# A minibinder for a bacterial UDP-glucose 4-epimerase domain protein

A phenylalanine near the start of the target chain marked this site, sitting on a strand beside a helix rich in methionine and valine side chains. The target was a bacterial UDP-glucose 4-epimerase domain protein, and its partner was an 89-residue minibinder. Nothing here was measured in an experiment; all structures and binding effects are computed predictions.

Target sequence: MFQTIFRIGTILGADVDNQITALFQKSRLLKIRGSDSPFVFVWGQDVTAAMVQAVVGTRTGIFNVAGDGSMTIDEIAAELGKPTMSVPADLVRAGLWAGRALGLTAHGPEQTKFLQYRPVLKNDRLKHVFGYTPQYSTREAFAAWRAARGSVATMVQSHDS

Starting binder sequence: SDDDDKREVTLILIMNLLSKDGKPKVPKLTFDKDGNGSLTFVPDPDFDYDLFDEDGNVAFVFIFNKDRELIKSEAKAYDEEEKELEKQA

Here is the predicted structure of the unmutated complex.
């Protein structure tokens, strides 16, 4: 039996919606004060391609599936033309705790750990030991996500289905 | 080798499970008979939040047979020992 373990960066894709992409769609982007962890993205097609190689190959081990490089929340905000809103981590945690305690959300304070201390994933072993080079860098995955969302308006040009 | 010819592959994805509206979407990973993989995220409102580790990660286990058919899929807590091995330089 062959076993491969992939630690996955933040996945972006044309149809991927998660708490991180929801953050980017706000009119102001949440910036957790005191956080120094940049975002590391990976495009969904690169995850699929790495999976295919793992299933058909014989390479085993633990690898980080992530695009090259990173983006800070300030860089992301600049690319979107949006301001940031800086909020202390304790305030975000308290709000999530109160919301779950009152039954208003399933999310609790544990969700702030990912927003504040995202894993910084280096993909050197993926490229040089597992032998997969992602086709999308972090910045390219972000750009592809933006383009896919912009193309929703372009899709209305299609007359028939 | 003969043992390697079984081609049963275990793929474990360690990822932070996030949802847009407080309802987690879990990865669904399949291959068709032509070898085309599909990664989608499917709503799971009954997801067990106890599976999150302290960093917000969950392990998704996929087991494929020699014909690339998914024979098992499950979510489980990510082992702290495995995290430490990943972080070592």
């Amino acid at each position: 039996m062959f076993q491969t373990i992939f630690r996955i960066g933040t996945i972006l894709g044309a149809d991927v919606d998660n708490q991180i992409t929801a953050l980017f769609q706000k009119s102001r982007l949440l910036k957790i004060r005191g956080s120094d962890s940049p975002f590391v993205f990976v495009w969904g097609q690169d995850v699929t391609a790495a999976m295919v190689q793992a299933v058909v190959g014989t390479r085993t081990g633990i690898f980080n599936v992530a695009g090259d490089g990173s983006m800070t929340i300030d860089e992301i905000a600049a690319e979107l033309g949006k301001p940031t809103m800086s909020v202390p981590a304790d305030l975000v945690r308290a709000g999530l705790w109160a919301g779950r305690a009152l039954g208003l959300t399933a999310h609790g304070p544990e969700q702030t750990k990912f927003l504040q201390y995202r894993p910084v994933l280096k993909n050197d072993r993926l490229k040089h030991v597992f032998g997969y080079t992602p086709q999308y860098s972090t910045r390219e995955a972000f750009a592809a996500w933006r383009a896919a969302r912009g193309s929703v308006a372009t899709m209305v040009q299609s007359h028939d289905s | 080798s003969d043992d390697d010819d079984k081609r049963e592959v275990t793929l474990i994805l360690i990822m932070n499970l996030l949802s847009k509206d407080g309802k987690p979407k879990v990865p669904k990973l399949t291959f068709d008979k032509d070898g085309n993989g599909s990664l989608t995220f499917v709503p799971d409102p009954d997801f067990d939040y106890d599976l999150f580790d302290e960093d917000g990660n969950v392990a998704f286990v996929f087991i494929f047979n020699k014909d690339r058919e998914l024979i098992k899929s499950e979510a489980k807590a990510y082992d702290e020992e495995e995290k430490e091995l990943e972080k070592q330089a």

In the starting model, the binder's first strand paired with that target strand, making backbone hydrogen bonds to target F2, T4, F6 and I8. Binder side chains also reached M51, V52 and V55 on the target helix. Each trial edited the best design so far.

Trial 1. G22H replaced a binder loop glycine whose backbone hydrogen-bonded to target H107. The edit appeared to have no real effect on predicted binding and was not kept. The histidine found no steady partner, which suggests that the lost hydrogen bond had contributed little.

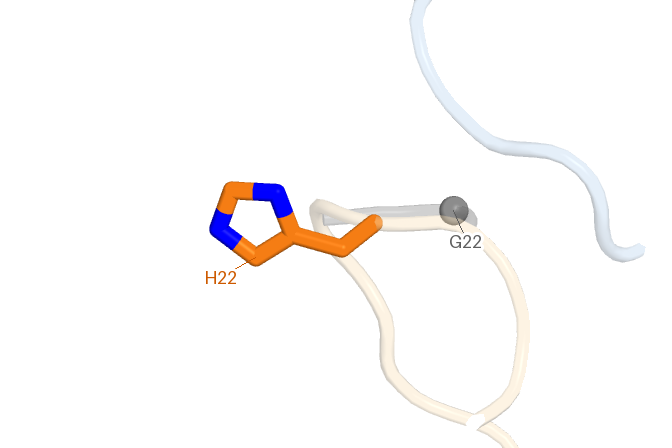
G22H, with the old binder laid onto the new pose; close-ups show the old side chain in gray, the new in orange and any nearby target residues in blue. The close-ups each come from a single predicted structure, whose polar contacts are dashed; the text counts only contacts that most of the models share.

Trial 2. Y49M/R68V changed two binder loop residues: Y49 grazed target A106, and R68 rested on target V56. The variant's predicted binding paralleled that of the best design so far, which stayed in place. Binder M49 made no lasting contact, while V68 lay against target V55, perhaps trading one modest contact for another.

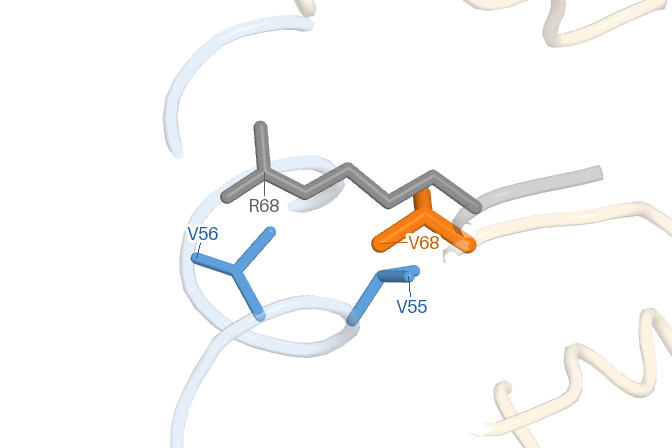
R68V with target V55 and V56.

Trial 3. L13A/E54I shortened a first-strand leucine that packed against target F6 and I8, and replaced a loop glutamate that brushed target K113. The thing to know about this pair is that it greatly weakened the predicted interaction, and it was dropped. The variant could not be placed on the target with confidence. Alanine probably left a gap in the hydrophobic packing, although the two edits were not separated.

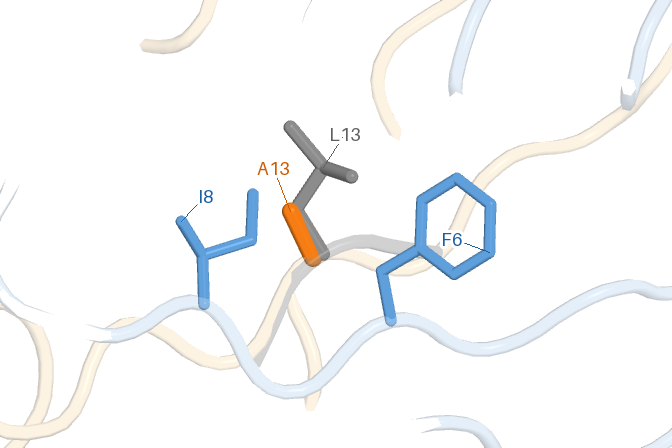
L13A with target F6 and I8.

Trial 4. L13K changed only the leucine lying against target F6 and I8. This edit within the binding region strongly disfavored predicted binding and was discarded. No reliable pose emerged. Lysine is long enough to reach the same residues, but burying its charge among nonpolar side chains would likely be costly.

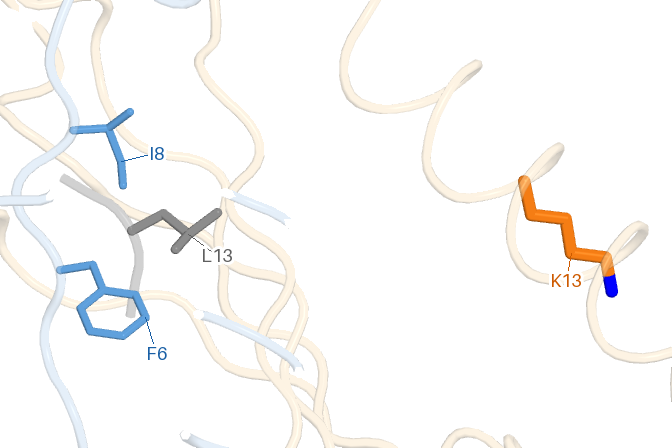
L13K laid onto the earlier design's pose, with target F6 and I8.

Trial 5. L13Q/L29F put glutamine at the same position and enlarged a third-strand leucine that touched target M51. The pair appeared to impair predicted binding severely and was set aside. Again the model gave no dependable arrangement. Small, charged and polar replacements for binder L13 had all accompanied large losses, consistent with a need for nonpolar bulk there, but this trial could not distinguish the effects of its two edits.

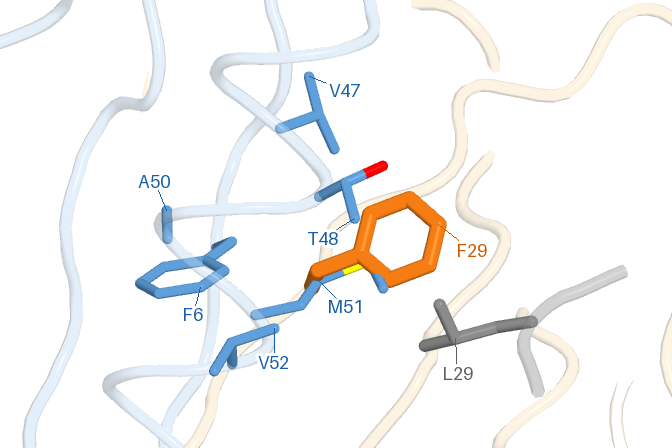
L29F laid onto the earlier design's pose, with target residues including F6, M51 and V52.

Trial 6. L11W/K20H altered a first-strand leucine nestled among target T4, F6 and M51, and a second-strand lysine lying on target D17 and N18. The variant's predicted binding fell far below that of the best design so far, so neither edit was kept. No trustworthy pose was found. Tryptophan may have been too large for the space between the target's strand and helix, though K20H could have contributed.

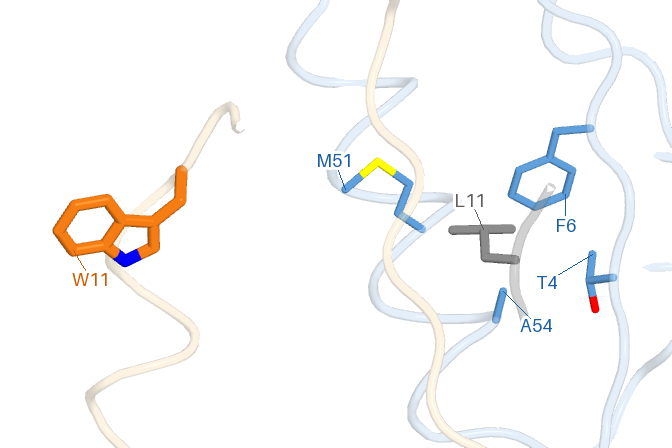
L11W laid onto the earlier design's pose, with target T4, F6, M51 and A54.

Trial 7. E86V/A89Q edited the binder's C-terminal end. E86, on its helix, touched target I62 and formed a salt bridge with target R7, while the terminal alanine had no steady contact. The pair strengthened the predicted interaction, and both edits were carried forward. Binder V86 still packed against target R7 and I62, and binder Q89 now reached I62 as well. Added packing may have outweighed the lost salt bridge, since exposed charge pairs often contribute little, but neither edit can be credited alone.

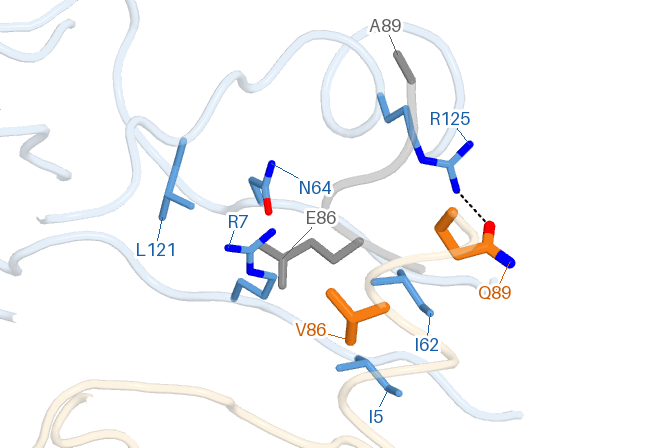
E86V/A89Q with target residues including R7, I62 and R125.

Trial 8. E8R/E82L reversed the charge of a loop residue whose backbone bonded to target F2, and replaced a helix glutamate with no steady target contact. Together the edits favored predicted binding and joined the best design so far. Binder R8 kept the backbone bond, and L82 only grazed target I5. Elsewhere, binder F62 gained contact with target M51. These small changes do not clearly explain the gain or show which edit produced it.

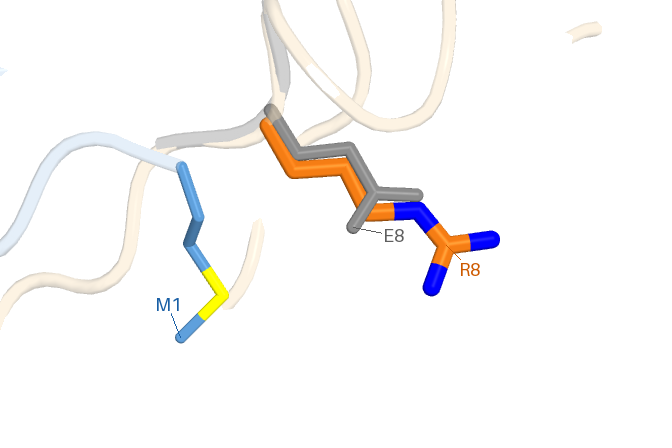
E8R with target M1.

Trial 9. L29F, this time alone, replaced the leucine touching target M51. It appeared to improve predicted binding and was kept. The phenylalanine covered both target M51 and V52, probably fitting the helix's nonpolar face more fully. Hydrogen bonds also formed from binder L17 and S19 to target Q19, and from binder K25 to target D17. This points to L13Q as the likely problem in trial 5, although the surrounding design had changed: a useful edit can be hidden by its companion.

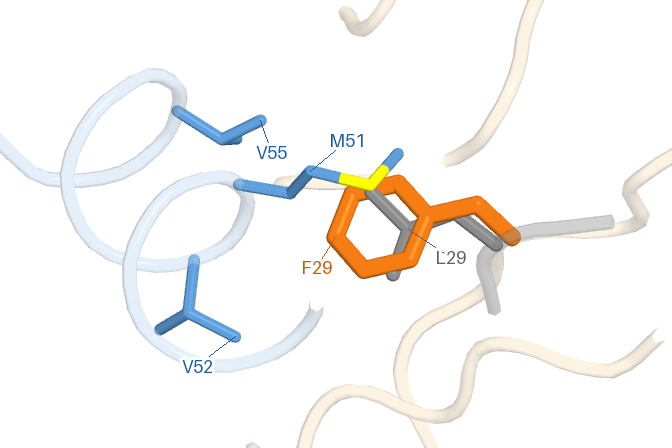
L29F with target M51, V52 and V55.

Trial 10. V9I/N16M changed two first-strand residues: V9 sat against target F2 and V55, and N16 skimmed target F114. The variant's predicted binding matched that of the best design so far, and it was not adopted. Binder I9 touched target F6, A54 and V55, while M16 packed against target I20 and F114. The contacts do not explain why this extra packing brought no gain.

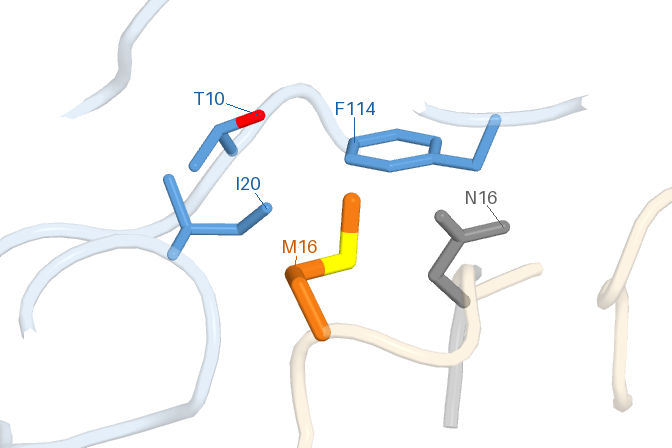
N16M with target T10, I20 and F114, the old binder laid onto the new pose.

Trial 11. F52H replaced a loop phenylalanine resting on target E110. The thing to know about this edit is that it left the predicted interaction essentially alone, so it was not retained. Histidine kept the packing and added a hydrogen bond to target E110. That bond may simply have replaced ones that both groups would otherwise make with water.

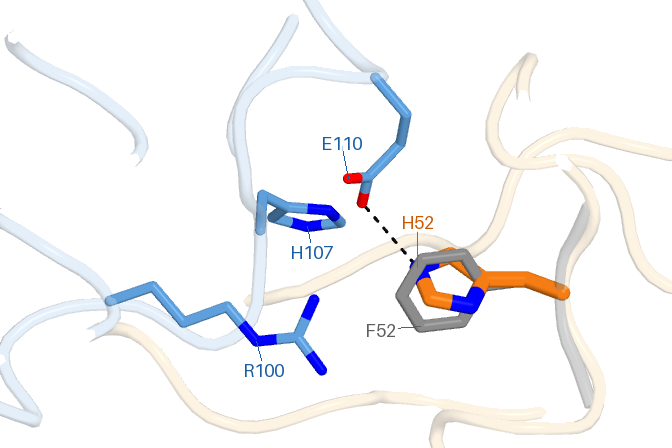
F52H with target R100, H107 and E110.

Trial 12. L11N put a polar side chain where leucine by then contacted target T4, F6, M51 and A54. This edit within the binding region disfavored predicted binding and was rejected. Asparagine hydrogen-bonded to the backbone of target M51 but gave up the packing, and binder L13 lost contact with target F6. The new bond apparently could not compensate for a well-fitted nonpolar side chain.

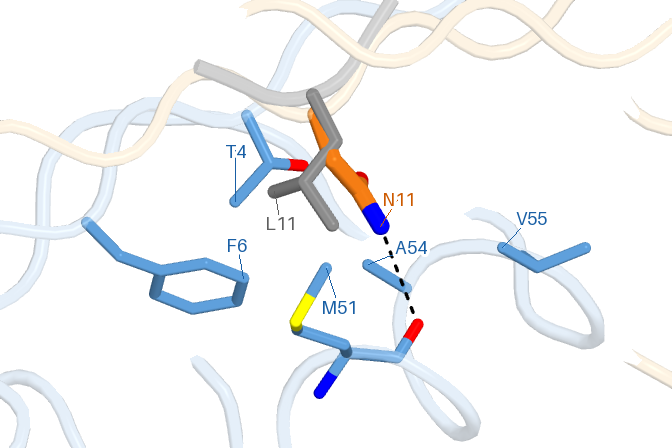
L11N with target T4, F6, M51, A54 and V55.

Trial 13. L11D/F41D placed aspartates at that same leucine and at a fourth-strand phenylalanine touching target I11. The pair appeared to impair predicted binding greatly and was dropped. The pose shifted, leaving binder D11 just brushing target F6 and D41 just brushing target D17. Binder I12 and I14 also lost their packing against target I5. Charges facing nonpolar surfaces were the likely cause, though each edit's share is unknown.

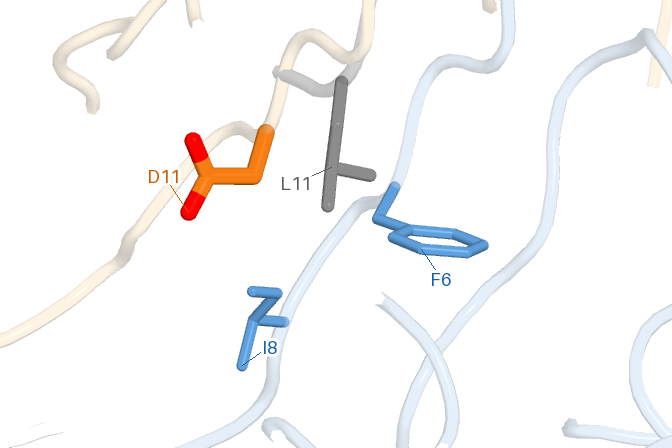
L11D with target F6 and I8, the old binder laid onto the new pose.

Trial 14. F31Y/E54R added a hydroxyl to a third-strand ring lying on target V52, V55 and V56, and reversed a loop charge in light contact with target E110 and K113. The variant's predicted binding underperformed that of the best design so far, and it was not kept. Binder Y31 still met the same valines, while R54 sat close to the like-charged target K113. Repulsion is a plausible explanation, but a cost from the hydroxyl cannot be excluded.

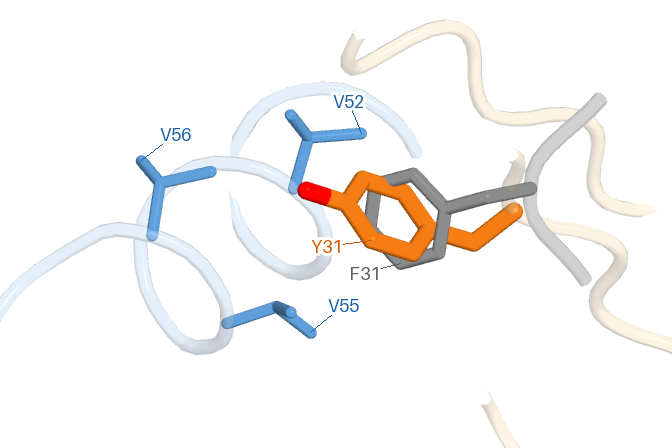
F31Y with target V52, V55 and V56.

Trial 15. S19D replaced a second-strand serine that hydrogen-bonded to target Q19 through both backbone and side chain. The edit left the predicted interaction about where it was and was not carried forward. Aspartate only skirted target D17, N18 and Q19. The lost bonds were probably dispensable, or were offset by small packing gains elsewhere.

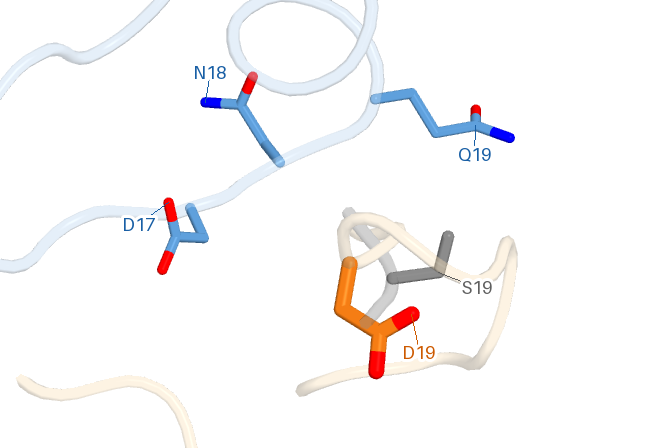
S19D with target D17, N18 and Q19.

The best design overall came from trial 9 and carried E8R/L29F/E82L/E86V/A89Q. Its predicted binding was far better than that of the start, and its interface was modelled with confidence.

Final binder sequence: SDDDDKRRVTLILIMNLLSKDGKPKVPKFTFDKDGNGSLTFVPDPDFDYDLFDEDGNVAFVFIFNKDRELIKSEAKAYDEELKELVKQQ

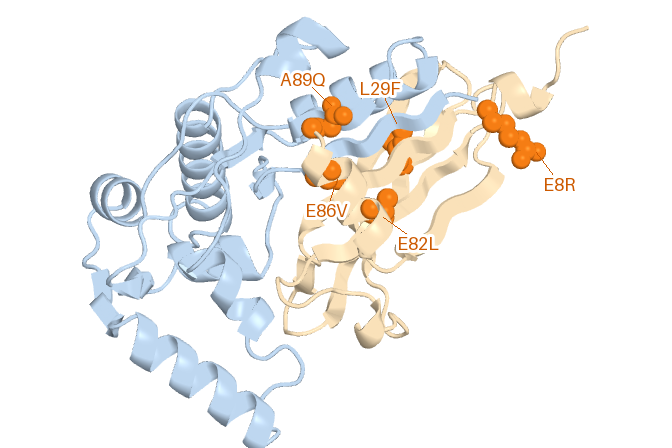
The final complex, with the target in pale blue, the binder in pale orange and the side chains that differ from the start as orange spheres.

The predictions favored a binder that paired its first strand with the target backbone from F2 to I8 and filled the adjoining surface with nonpolar side chains. Binder L11 and L13, flanking target F6, appeared to carry this interface, and leucine fared best at both. Phenylalanine was preferred to leucine at binder position 29, where it joined binder F31 in covering the target helix from M51 to V56. At the margins, binder V86 with Q89, near target R7 and I62, and binder R8 with L82 were favored as pairs.

The predictions argued against polar or charged residues at binder positions 11 and 13. Less certainly, because the edits came in pairs, they also disfavored tryptophan at 11, alanine at 13, aspartate at 41 and a positive charge beside target K113. Gaining or losing peripheral hydrogen bonds made little predicted difference compared with the fit of the hydrophobic center.